# Fitting a minibinder to a DUF433 protein

The binder covers a mostly helical surface of a bacterial DUF433 domain-containing protein, where nonpolar and charged side chains lie beside a proline-rich tail. The binder itself is a helical protein of 71 residues.

Target sequence: MRKSRVGKHLVIDPAICHGQLTFAGTRIPVQAVLTFLKMGYSMDRLLSEWPELRREAIEEAVELAAEALLERYPPALTP

Starting binder: SNILDMNISDFKTGEEVVAFLREKADKGEISDNDIPELSPRFLSEAKKQPEYSDRYYSAIAFLVSLYEARQ

Co-folded model of the target and the binder:
Amino acid sequence: MRKSRVGKHLVIDPAICHGQLTFAGTRIPVQAVLTFLKMGYSMDRLLSEWPELRREAIEEAVELAAEALLERYPPALTP
Amino acid sequence: SNILDMNISDFKTGEEVVAFLREKADKGEISDNDIPELSPRFLSEAKKQPEYSDRYYSAIAFLVSLYEARQ
């Protein structure tokens, strides 16, 4: 399995976190950051806990998660 | 619905936003169709109000997780 980039800030690398989606240039899994964010952690707190992250990268992760979910499970459209 | 009138700027923190959304979800007051209405709206609003972005992104993250759990 080969490394692949997702959007501008994310990567899937088989050698990192068992191939989970991570922030490019780090070993930080996107899932971990999204879990804290959905609990209500501020961006400033997240960035202080993970100083190698950028605000734009976290924002992209949320946007891509929302988009991927609606593609996989679109709202009902037809009778 | 009442949830579609929610205004993120009325909350002081992302934790307050998430607590409100969790209470509404527990009461069955967030329908499955509310989520694809709210998520893109909050994304758009977050870009226009960057001082509130953590509240918006916490809300979106919560709603996405809720939608996934209901599938």

All structures and changes in binding described here are computed, and none has been checked by experiment. Each round mutates the template, meaning the best binder design so far.

## The target's tail and the binder's third helix

Round 1. What does P40A/Y67F do? Binder P40 has no steady partner, while Y67 rests against target L69, L70 and Y73 and hydrogen-bonds to the Y73 backbone.

Result: The pair comes out ahead in the prediction and becomes the template. A40 meets target L70 and P75, and F67 keeps target L69 and Y73. Removing a proline may relax helix 2, but neither mutation is tested alone.

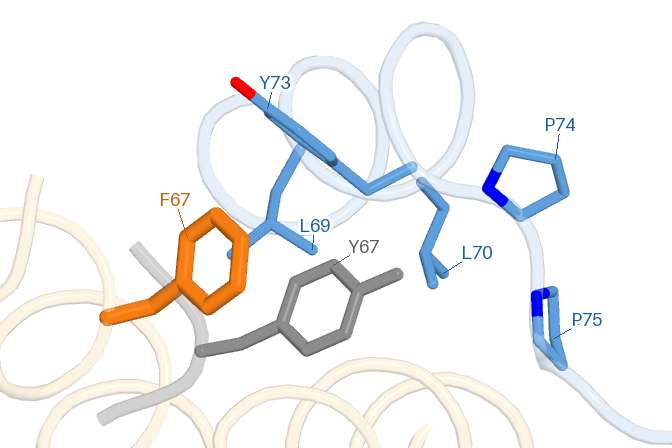
Y67F near target L69, L70 and Y73, with the old side chain gray, the new one orange and target residues blue. The close-ups each come from a single predicted structure, whose polar contacts are dashed; a bond that most other predictions lack is treated as absent in the text.

Round 2. How does S65Q fare? In helix 3, S65 lies against target K38.

Result: Predicted binding is about the same, so serine stays. The longer glutamine finds only the same lysine.

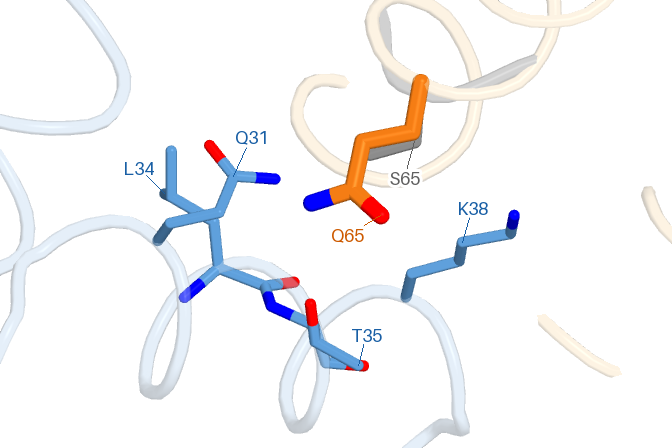
S65Q beside target L34 and K38.

Round 3. What follows from S53L/I60F? Loop residue S53 hydrogen-bonds to target R55 and E59, and I60 in helix 3 touches target V62.

Result: This variant is expected to be a much weaker binder. L53 touches target E59 but loses both hydrogen bonds, and F60 shifts to target A66. Lost polar pairing or added bulk could be responsible.

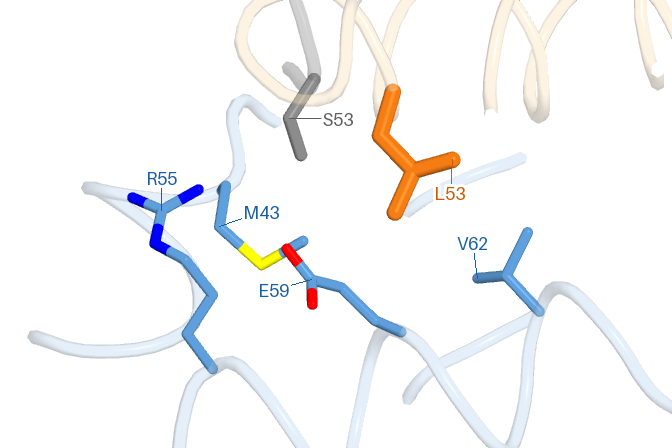
S53L with target R55 and E59.

Round 4. What about E15Y/V64P? E15 in helix 1 meets target G40 and Y41; V64 in helix 3 sits against target A65, A66 and L69.

Result: The pair comes out far behind in the prediction. Y15 only grazes the target, and P64 retains just target L69. Proline lacks a backbone hydrogen-bond donor and may distort the helix, though the tyrosine could contribute.

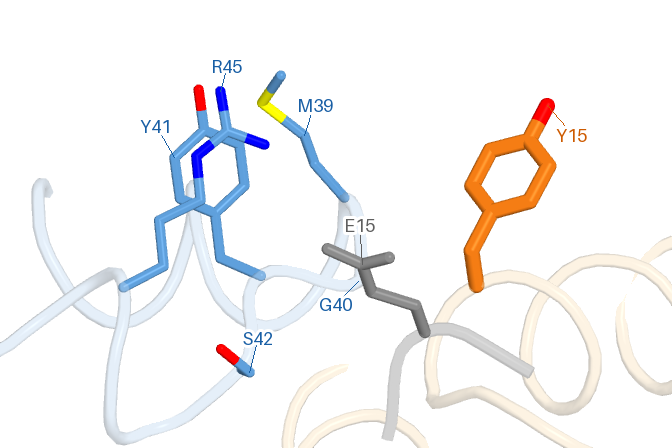
E15Y near target M39, G40 and Y41.

Round 5. Does F67K change anything? The F67 ring lies on target L69 and Y73.

Result: It comes out level in the prediction, and F67 stays. Lysine reaches both partners, suggesting that its hydrocarbon stem can stand in for the ring.

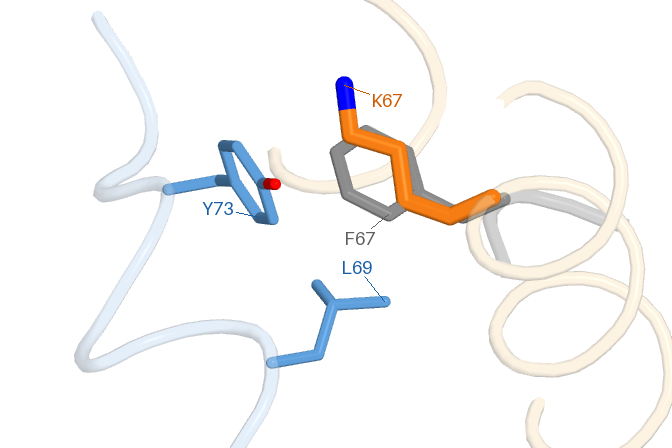
F67K beside target L69 and Y73.

Round 6. How does E37A/A61M compare? E37 in helix 2 touches target P75 and A76 and hydrogen-bonds to the tail's backbone. A61 in helix 3 faces target L37 and V62.

Result: Expected binding hardly moves, and neither mutation is kept. A37 loses the hydrogen bonds, while M61 adds target L34 and K38. A loss and a gain may cancel.

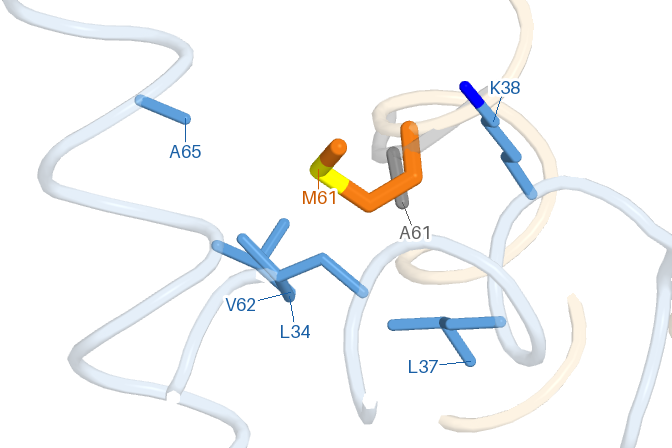
A61M among target L34, L37, K38 and V62.

Round 7. What happens with I60A/F67Q? I60 contacts target V62, and F67 contacts target L69 and Y73.

Result: A much weaker binder is expected. The variant cannot be placed reliably on the target, so its contacts are unknown. Reducing nonpolar surface at two points may undermine the grip of helix 3.

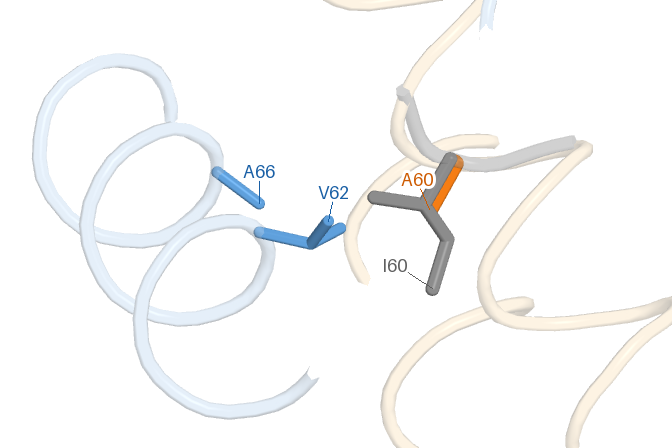
I60A laid onto the template's pose, near target V62 and A66.

## The start of the third helix and its neighbors

Round 8. What does S58A do? Early in helix 3, S58 only brushes target L37 and Y41.

Result: Alanine comes out ahead in the prediction and joins the template. It makes only faint contact with target L37 and K38, so contacts do not explain the gain. Alanine's preference for helices might.

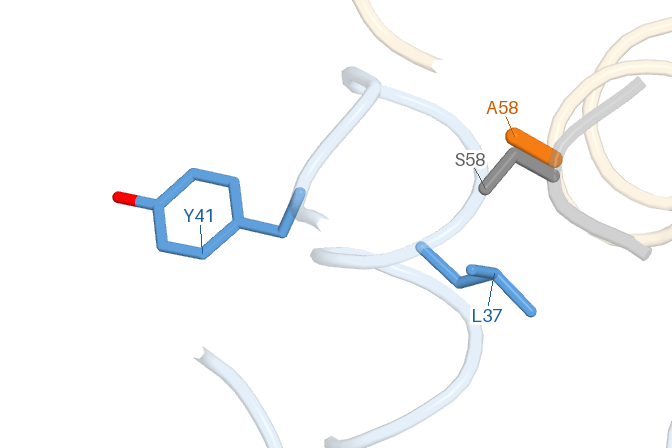
S58A near target L37 and Y41.

Round 9. How does Y57F/F67H fare? Y57 in helix 3 lies across target E59, V62 and E63, hydrogen-bonding to the last. F67 covers target L69 and Y73.

Result: The pair is expected to be a weaker binder. Both rings keep their neighbors and F57 adds target M43, but the hydrogen bond is gone. The cost could lie there or in the more polar histidine.

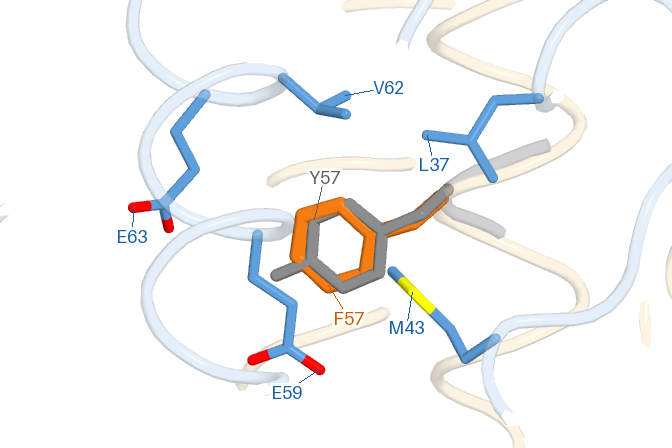
Y57F with target M43, E59, V62 and E63.

Round 10. Does Y52I matter? Binder Y52, in the loop before helix 3, has no lasting target contact.

Result: The prediction is essentially unchanged, and tyrosine stays. Isoleucine finds no partner either, which probably explains the tie.

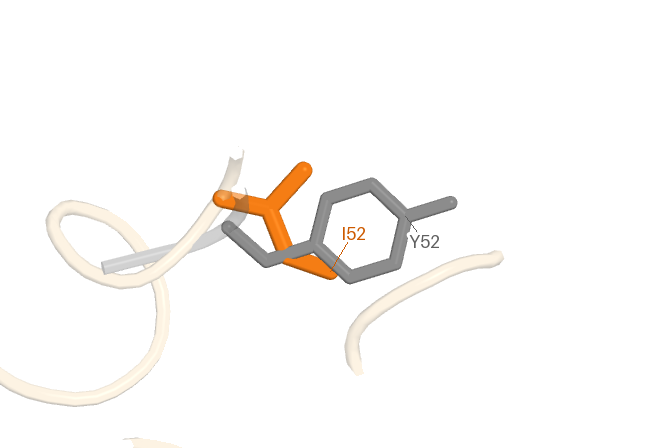
Y52I, with no target residue near enough to draw.

Round 11. What follows from A61R? In this template, A61 nestles against target L37 and K38.

Result: Arginine comes out far behind in the prediction, with no dependable bound arrangement. Methionine is tolerated in round 6, so size alone seems an incomplete explanation. A bulky positive group probably fits poorly between a leucine and a lysine.

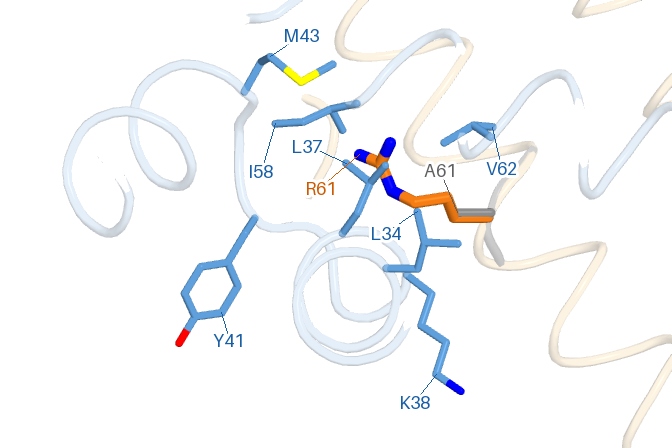
A61R overlaid on the template's pose, among target L37, K38 and V62.

## The target's charged patch

Round 12. What does K47R/Y57L do? K47 in helix 2 currently has no steady partner. Y57 touches target E59 and V62 and hydrogen-bonds to target E63.

Result: This is expected to be a stronger binder, and both mutations enter the template. R47 forms salt bridges with target E63 and E67, while L57 keeps target E59 and V62. Binder E51 also pairs with target R55. The smaller leucine may free target E63 for the arginine.

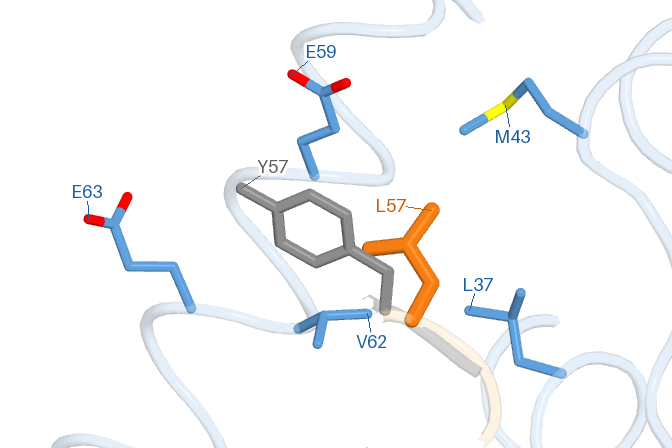
Y57L beside target E59, V62 and E63.

Round 13. How does E51F compare? Binder loop residue E51 leans on target R55 and forms a salt bridge with it.

Result: The two designs are about even in the prediction, so E51 remains. F51 still lies against the arginine, and ring contact may offset the lost charge pair.

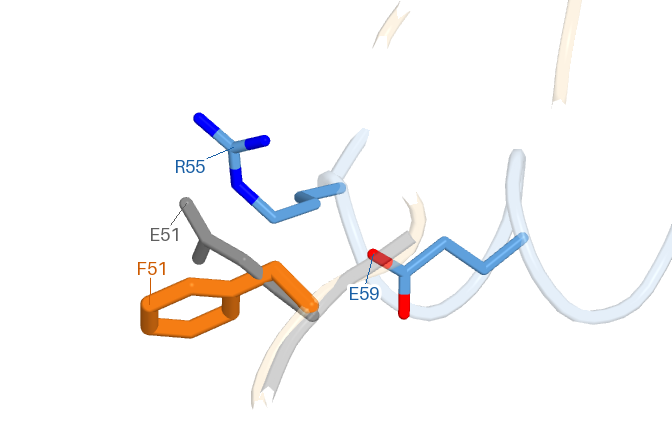
E51F near target R55 and E59.

Round 14. What happens with R47E? R47 bridges target E63 and E67.

Result: The charge reversal comes out behind in the prediction. E47 holds no steady contact, and binder E51 loses target R55. Lost salt bridges, perhaps with repulsion between acids, are the likely cause.

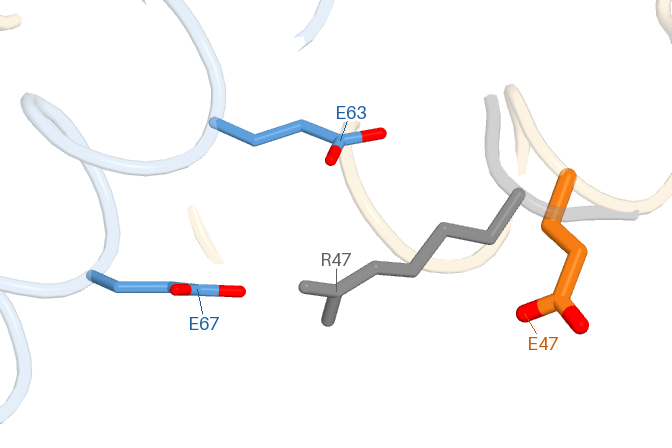
R47E facing target E63 and E67.

Round 15. And R47N? It replaces the same arginine, paired with target E63 and E67.

Result: A weaker binder is again expected. N47 engages neither glutamate, and the binder's E51 bridge also disappears. Since asparagine is neutral, losing arginine's interactions seems costly even without repulsion.

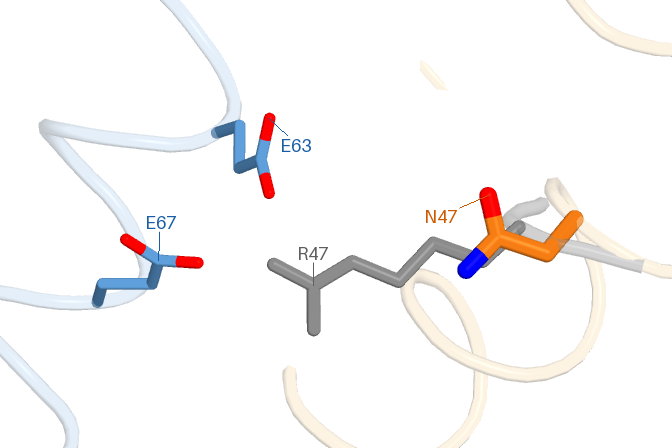
R47N facing target E63 and E67.

## The tail and the adjoining helical face

Round 16. What does F67M do? F67 rests on target L69 and Y73.

Result: Methionine ties in the prediction and is not adopted. It keeps both partners, again suggesting that a flexible chain can serve here.

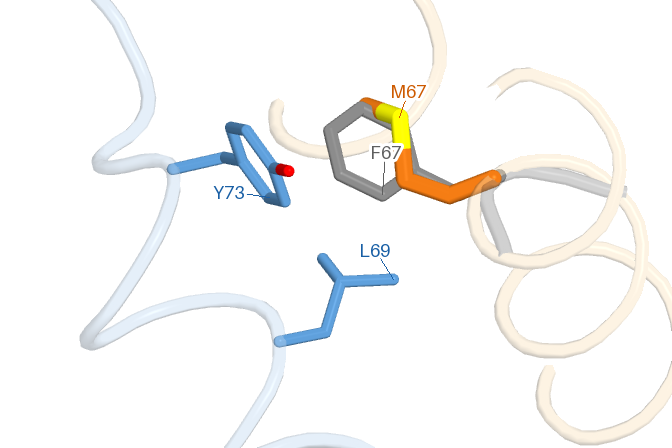
F67M with target L69 and Y73.

Round 17. How does P36Y/A61Q fare? P36 in helix 2 touches target L69 and Y73, and A61 touches target L37 and K38.

Result: The pair comes out far behind in the prediction. Y36 spreads over target L70, Y73, P74 and P75, and Q61 adds target L34. However, binder A40 loses target P75, and binder S65 loses its hydrogen bond to target K38. Either larger side chain may displace its neighbors.

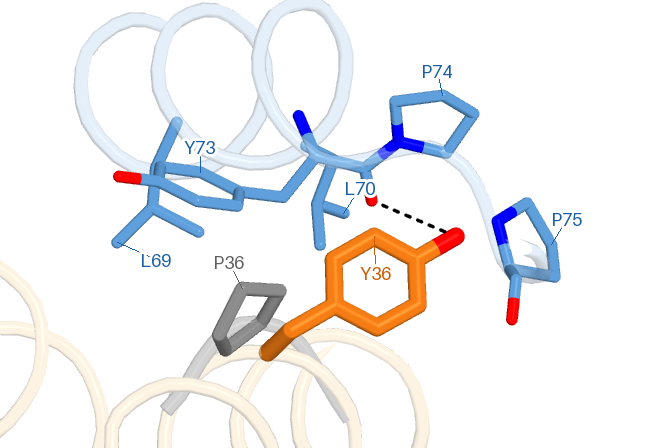
P36Y among target L70, Y73, P74 and P75.

Round 18. What about E37K/L57F? E37 touches target P75 and hydrogen-bonds to the backbone of target A76; L57 meets target E59 and V62.

Result: This variant is expected to be a far weaker binder. K37 loses the hydrogen bond, and although F57 keeps its partners, binder R47 no longer lies snugly against target E63. A loosened tail or crowding by the ring could explain the drop.

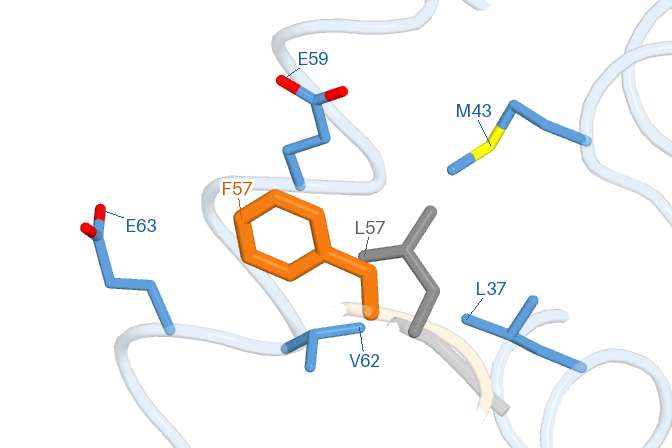
L57F near target E59, V62 and E63.

## The whole interface

The best design is the template from round 12, carrying P40A/K47R/Y57L/S58A/Y67F. It comes out far ahead of the start in the prediction, with a confidently modelled interface.

Final binder: SNILDMNISDFKTGEEVVAFLREKADKGEISDNDIPELSARFLSEARKQPEYSDRYLAAIAFLVSLFEARQ

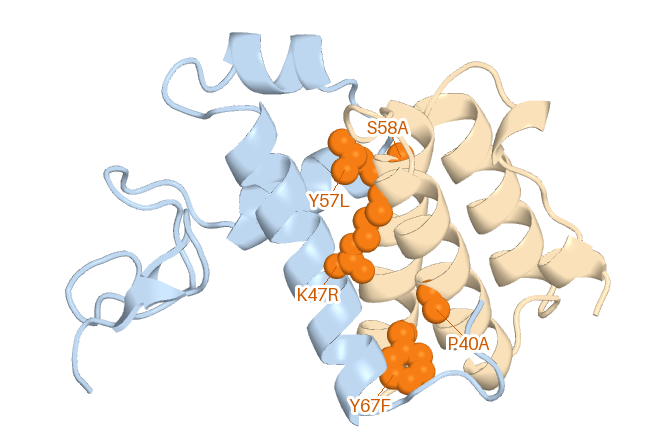
The final complex, with the target pale blue, the binder pale orange and side chains that differ from the start as orange spheres.

The predictions favor a nonpolar stripe along binder helix 3: L57 and I60 on target V62, A61 on target L37 and K38, and V64 and F67 around target L69. Binder position 67 also accepts methionine or lysine, and alanine is preferred to serine at 58. On helix 2, the clearest preference is for arginine at 47, opposite target E63 and E67, over glutamate or asparagine. Compact P36 and A40, with hydrogen-bonding E37, hold the target's tail.

The models argue against arginine at binder position 61. They also suggest caution with proline at 64, lysine at 37, large rings at 36 or 57, and resizing I60, although that evidence comes only from paired mutations. Overall, they favor side chains that reach the target while leaving neighboring contacts in place.